# Walking a nanobody across the surface of SecB

The target is the preprotein translocase subunit SecB from Listeria; the sequence may be one domain of it.

Target sequence: MKLELIAMTVNELNMVRVGYDDTKIGSEYSDVEIVEIDLADEGEGYFELIFKTGAQIDDLLYYSASIQAKIVAHEIDNETFESEITENIDEAAMPLFAKASQLLTNLSAEVSPIPQIVLFSANYDDSQD

Starting nanobody, numbered sequentially from its first residue: EVQLQASGGGFVQPGGSLRLSCAASGYTVSRIHVGWFRQAPGKEREFVSAITNSGSGDTYYADSVKGRFTISRDNSKNTVYLQMNSLRAEDTATYYCAPVVLFGSGSFFPVRDYWGQGTQVTVSS

No laboratory affinity measurements underlie what follows: the structures and the binding outcomes are all computed predictions.

## Step 1: P110E

The first mutation replaced the proline at position 110, in CDR3 of the nanobody, with glutamate. It ranked worse than the parent sequence, meaning the best design so far, which here was the starting nanobody. The parent sequence was therefore kept.

In the parent, P110 rested against the target's D31, and its backbone hydrogen-bonded with the backbone of the target's V32. The model of the variant was too uncertain to show which contacts survived. A likely reason for the result is charge: glutamate is negative, and so is the neighbouring D31.

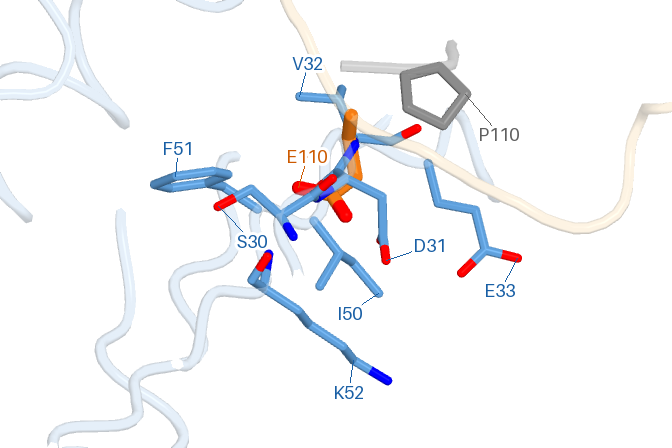
Close-up of P110E laid onto the parent's pose, with the old side chain in gray, the new one in orange and target residues including D31 and V32 in blue. In every panel, a dashed line is a polar contact in that particular model; the discussion ignores those that don't recur across predictions.

## Step 2: H33Y and F103L

Two mutations were made together: H33Y in CDR1 and F103L in CDR3. The pair was a poorer predicted binder than the parent sequence, which stayed in place.

H33 had hydrogen-bonded to the target's D90. F103 had lain against the target's F97, F120 and S121, a largely aromatic neighbourhood. No reliable contacts could be read for either replacement. Leucine is greasy but not aromatic, so it may be a weaker partner for two phenylalanines; tyrosine, for its part, may not have replaced histidine's bond to D90. Because the mutations came together, the loss can't be assigned to either one.

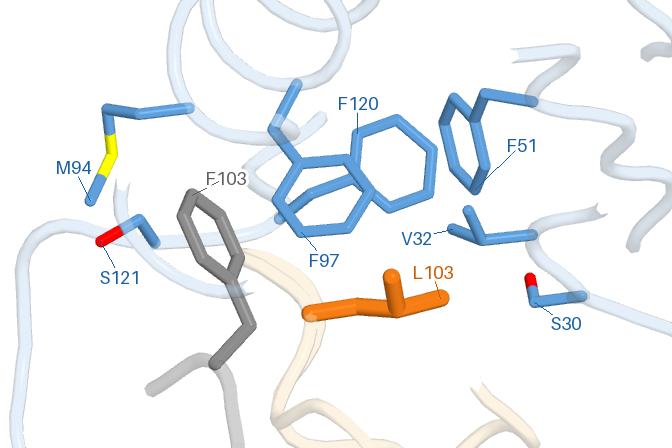
Close-up of F103L laid onto the parent's pose, with the target's F97, F120 and S121 among the residues drawn.

## Step 3: P110A

This step returned to position 110 in CDR3, this time with alanine. The mutation was predicted to be damaging, and the parent sequence was again unchanged.

The contacts at stake were the same as before: P110 against the target's D31, and the backbone-to-backbone hydrogen bond with V32. Once more the variant's model was too unsure to say what replaced them. Alanine carries no charge, so repulsion from D31 can't be the whole story at this position. Alanine is also smaller than proline, and probably covers less of the target's surface here.

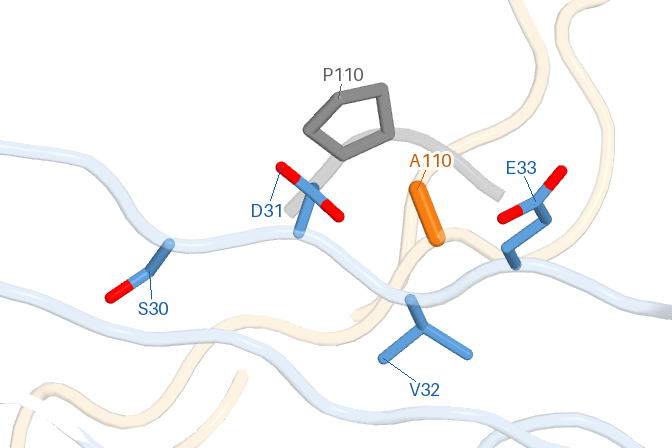
Close-up of P110A laid onto the parent's pose, beside the target's S30, D31, V32 and E33.

## Step 4: L102Y

Here the leucine at position 102, in CDR3, became tyrosine. Predicted affinity increased, and L102Y was carried forward into a new parent sequence.

L102 had reached the target through its backbone, which hydrogen-bonded to D90. Y102 kept that bond and added contacts with the target's N123: a hydrogen bond between the two backbones, and packing against the residue. The larger, partly polar tyrosine side chain probably suits the polar N123 better than leucine did, while leaving the anchor at D90 undisturbed.

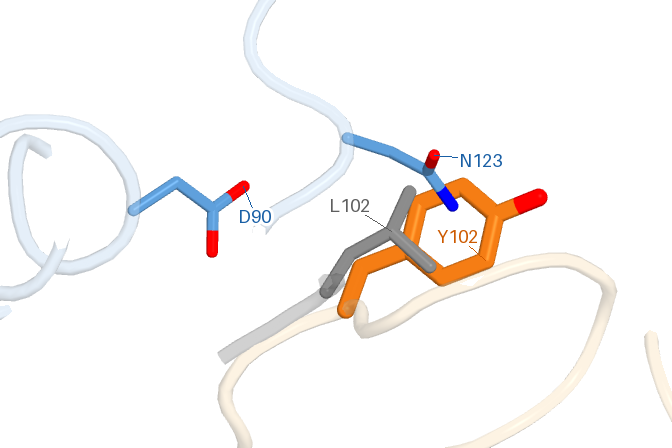
Close-up of L102Y with the target's D90 and N123.

## Step 5: D113G

The next mutation replaced the aspartate at position 113, near the end of CDR3, with glycine. It ranked better than the parent sequence and was added to it.

Neither D113 nor G113 made a steady contact with the target, so the differences lay with the neighbours. The binder's R112 exchanged a salt bridge with the target's E82 for one with D31, Y27 gained a hydrogen bond to T86, and F109 now rested on F120. V111 lost its contact with I89. One plausible reason is charge: this part of the target is rich in acidic residues, and the mutation removed a negative charge from the binder.

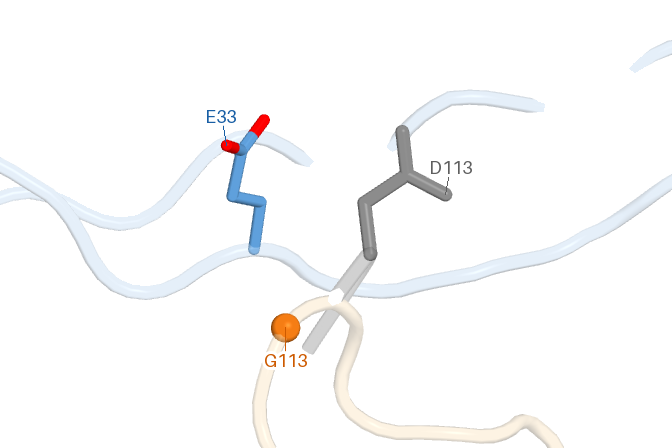
Close-up of D113G with the target's E33.

## Step 6: V101L

Position 101, in CDR3, went from valine to leucine. The variant was a poorer predicted binder, so the parent sequence kept its valine.

V101 had touched the target's V32, I89, D90 and F97. L101 still met V32, I89 and F97 but no longer D90. Elsewhere there were apparent gains, both at the target's D31: a salt bridge from the binder's R45 and closer packing by R112. These didn't rescue the ranking. Leucine is just as greasy as valine but larger, so a tight fit around this side chain is a reasonable guess at the cause.

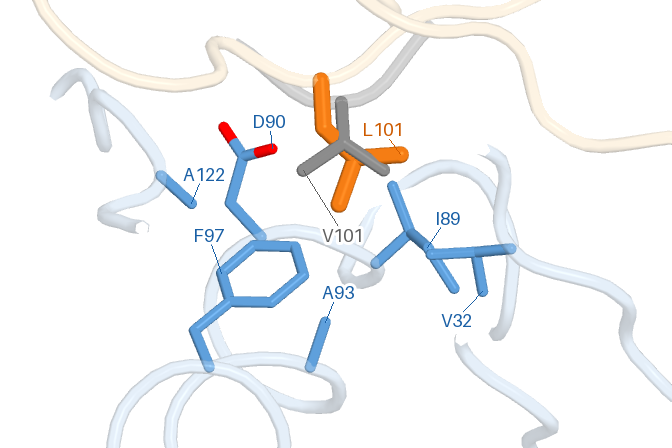
Close-up of V101L among target residues including V32, I89, D90 and F97.

## Step 7: R31N and G104S

This step combined R31N in CDR1 with G104S in CDR3. Together they ranked far worse than the parent sequence, which was retained.

R31 had lain against the target's E87, while G104 had only skimmed S121. The variant's model gave no dependable contacts at either position. Replacing arginine with asparagine removes a positive charge beside the negative E87, which may have contributed. The step doesn't separate the two mutations, though, so the share owed to G104S remains unknown.

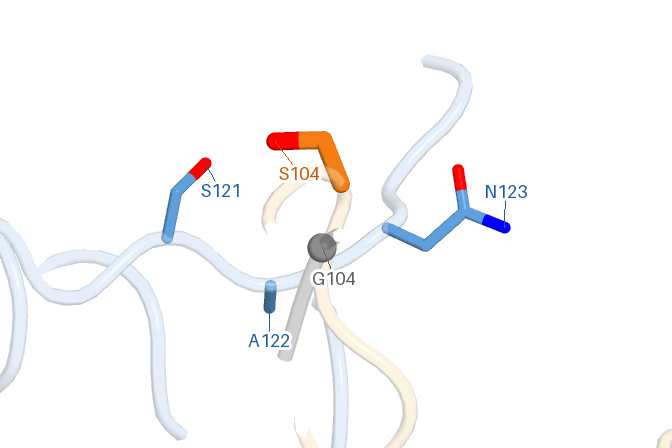
Close-up of G104S laid onto the parent's pose, near the target's S121, A122 and N123.

## Step 8: G55A

A glycine in CDR2, at position 55, was changed to alanine. The mutation was predicted to be tolerated, with a ranking about level with the parent sequence. Since it brought no improvement, it was not carried forward.

Neither G55 nor A55 steadily touched the target. The one recorded difference was that the binder's R112 now also packed against the target's D31. Adding a single small methyl group away from the contact surface would be expected to matter little.

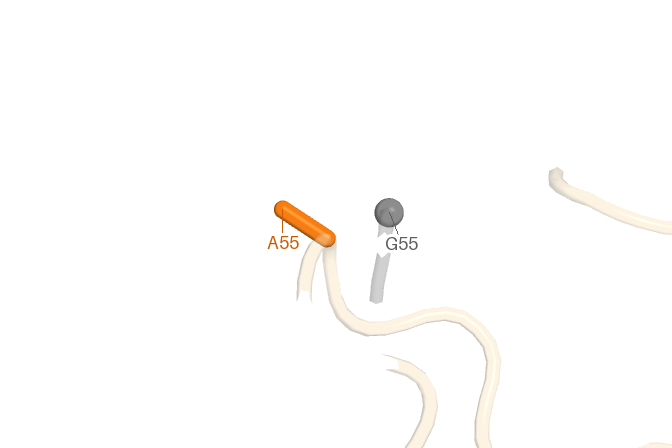
Close-up of G55A, where no target residue lies close enough to be drawn.

## Step 9: R112N

Arginine 112, in CDR3, was replaced by asparagine. The predicted effect was neutral: the variant ranked about the same as the parent sequence, and the arginine stayed.

R112 had formed salt bridges with the target's D31 and E33, and its backbone had hydrogen-bonded with the backbone of V32. It also sat close to the target's K52, which carries the same positive charge. N112 kept only the backbone bond. Losing two salt bridges without a penalty looks surprising, but relief from K52 may have offset the loss.

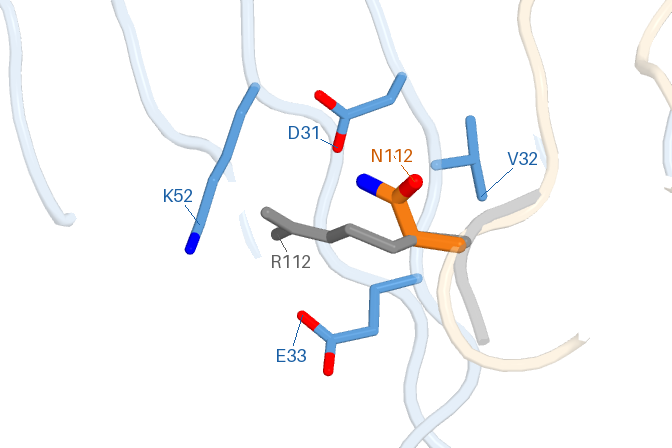
Close-up of R112N with the target's D31, V32, E33 and K52.

## Step 10: Y27G

In CDR1, tyrosine 27 became glycine. Predicted affinity decreased, and the parent sequence held on to its tyrosine.

Y27 had packed against the target's S83 and T86 and hydrogen-bonded to T86. G27, with no side chain to offer, did little more than graze S83. The binder's P99 also lost its contact with T86. Some neighbours moved in, with V2 meeting S83 and Y114 meeting T86, but they didn't make up the difference. The simplest inference is that a large aromatic side chain with a polar group fills a space here that glycine leaves empty.

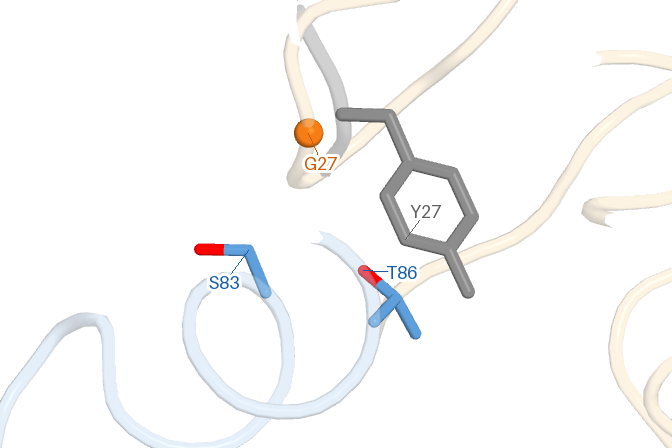
Close-up of Y27G beside the target's S83 and T86.

## Step 11: T52I and S107K

Two mutations were paired: T52I in CDR2 and S107K in CDR3. The pair was a better predicted binder than the parent sequence, and both mutations were carried forward.

The binder's position 52 had no steady contact before or after. S107 had none either, but the side chain of K107 hydrogen-bonded to the backbone of the target's L119. Nearby, V101 gained contact with A93, and F103 gained D90 and A93 while giving up F120; F109 let go of F51. Lysine's longer reach plausibly explains the new bond. That makes S107K the more visible contributor, but the benefit still belongs to the pair, as neither mutation was tried alone.

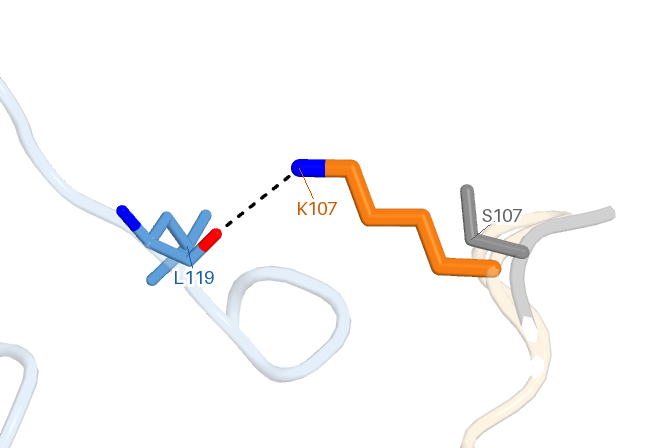
Close-up of S107K with the target's L119.

## Step 12: V101K

Position 101 in CDR3 was revisited, now with lysine in place of valine. This was predicted to be strongly damaging: the variant ranked far worse, and the parent sequence stood.

V101 now touched the target's V32, I89, D90 and A93. No trustworthy contacts could be read for K101. Although D90 is negative, the other three neighbours are nonpolar, and a long, charged side chain probably fits poorly among them. Leucine had also ranked worse here, so extra size may be part of the problem as well as charge.

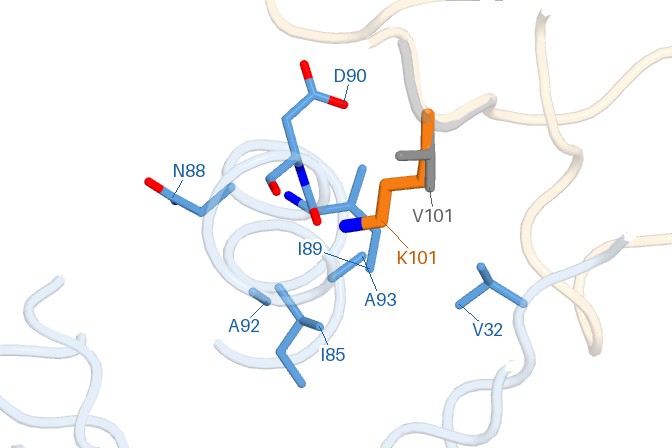
Close-up of V101K laid onto the parent's pose, among target residues including V32, I89, D90 and A93.

## Step 13: G26D and R31W

Two CDR1 mutations were made at once, G26D and R31W. The variant ranked far worse than the parent sequence, and neither was kept.

G26 had made only slight contact with the target's S83, and R31 had again lain against E87. The model left the fate of both contacts unclear. One mutation added a negative charge and the other removed a positive one, and both changes are likely to be unwelcome near the acidic E87. How much each contributed can't be told.

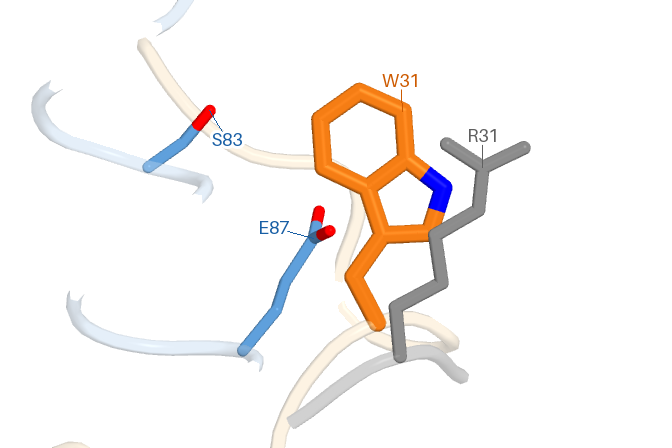
Close-up of R31W laid onto the parent's pose, with the target's S83 and E87.

## Step 14: V111S and R112E

These neighbouring CDR3 mutations were tested together. Predicted affinity decreased sharply, leaving the parent sequence as it was.

V111 had packed on the target's I34. R112 had met D31 through packing and a salt bridge, and had shared a backbone-to-backbone hydrogen bond with V32. The variant's contacts couldn't be resolved. Serine is more polar than valine and so a weaker match for I34, while glutamate places a negative charge where D31 is already negative. Asparagine had been tolerated at 112, which suggests that reversing the charge could be worse than merely losing it, but V111S clouds the comparison.

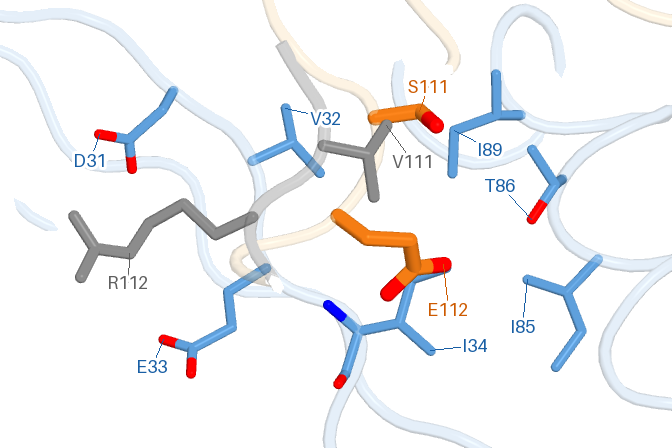
Close-up of V111S and R112E laid onto the parent's pose, with target residues including D31, V32 and I34.

## Step 15: G104M and S105N

The next pair, also in CDR3, was G104M with S105N. It was a poorer predicted binder than the parent sequence, which was kept.

G104 had no steady contact, and M104 came only marginally near the target's S121 and N123. S105 had packed on A122, a contact N105 lacked. Around them, V101 lost A93 and F103 lost D90 and A93, while F103 regained F120 and F109 regained F51. The bulkier side chains may have shifted the loop, though the pairing hides which one mattered.

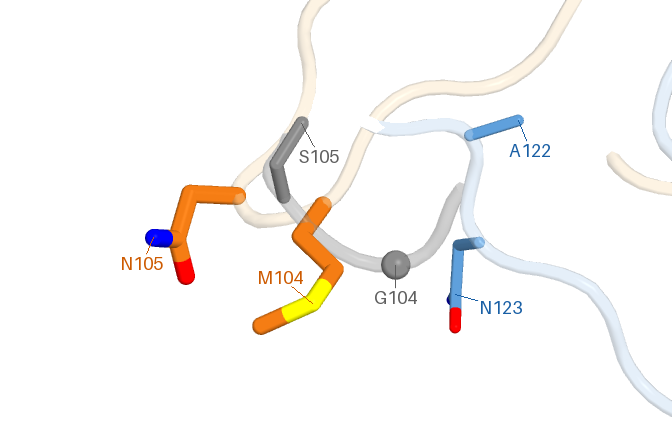
Close-up of G104M and S105N near the target's A122 and N123.

## Step 16: Y102R and S105G

This step changed Y102 to arginine and S105 to glycine, both in CDR3. The variant ranked far worse, and the parent sequence was unchanged.

Y102 was still hydrogen-bonding to the target's D90 through its backbone, and S105 was packing on A122. Neither contact could be confirmed in the variant. Glycine has no side chain to lay against A122, which may account for part of the loss. The contacts don't explain why arginine, a positive residue near the negative D90, failed to help.

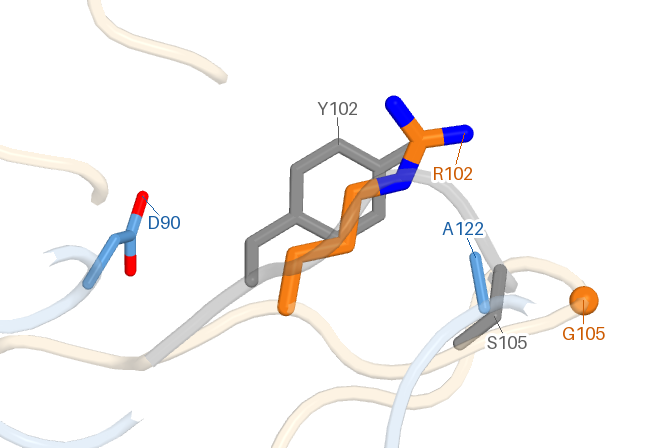
Close-up of Y102R and S105G laid onto the parent's pose, with the target's D90 and A122.

## The final design

The best design carries L102Y, D113G, T52I and S107K. It ranked far better than the starting nanobody, although its modelled interface is only moderately confident.

Final nanobody: EVQLQASGGGFVQPGGSLRLSCAASGYTVSRIHVGWFRQAPGKEREFVSAIINSGSGDTYYADSVKGRFTISRDNSKNTVYLQMNSLRAEDTATYYCAPVVYFGSGKFFPVRGYWGQGTQVTVSS

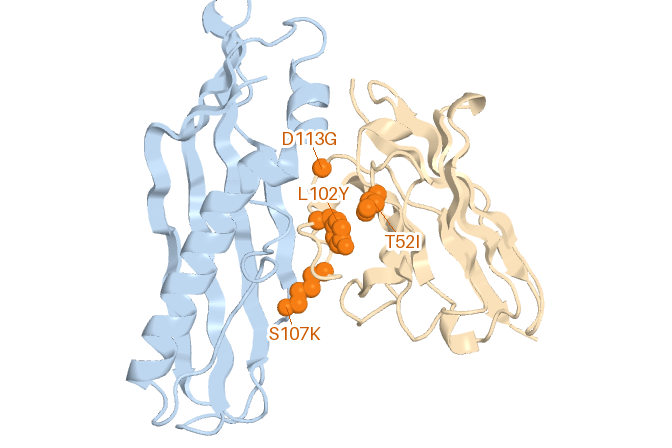
The whole final complex, with the target in pale blue, the binder in pale orange and the side chains that differ from the start as orange spheres.

## What this target wants from a binder

The predictions favor a CDR3 that supplies most of the contact, supported by CDR1. At position 101 they favor valine, a compact nonpolar side chain among V32, I89 and A93 of the target; both the larger leucine and the charged lysine ranked worse. Proline is preferred at 110, where glutamate and alanine both lost ground. An aromatic residue looks right at 103, near the target's F97, and a nonpolar one at 111, against I34, but each was tested only alongside another mutation.

Tyrosine is favored at 102, and at 27, where glycine cost predicted affinity. Lysine at 107 appears useful for reaching the backbone of L119, with the caution that it arrived together with T52I. Small residues seem to suit 104 and 105, again judged only from pairs.

Charge deserves particular care. The target presents D31, E82, E87 and D90, so the predictions favor arginine at 31 and disfavor added negative charge on the binder. At 112, arginine and asparagine were equivalent, while glutamate appeared in a pair that ranked far worse. The things to avoid, then, are acidic side chains facing this acidic surface, extra bulk or charge at 101, and the loss of the aromatic side chain at 27.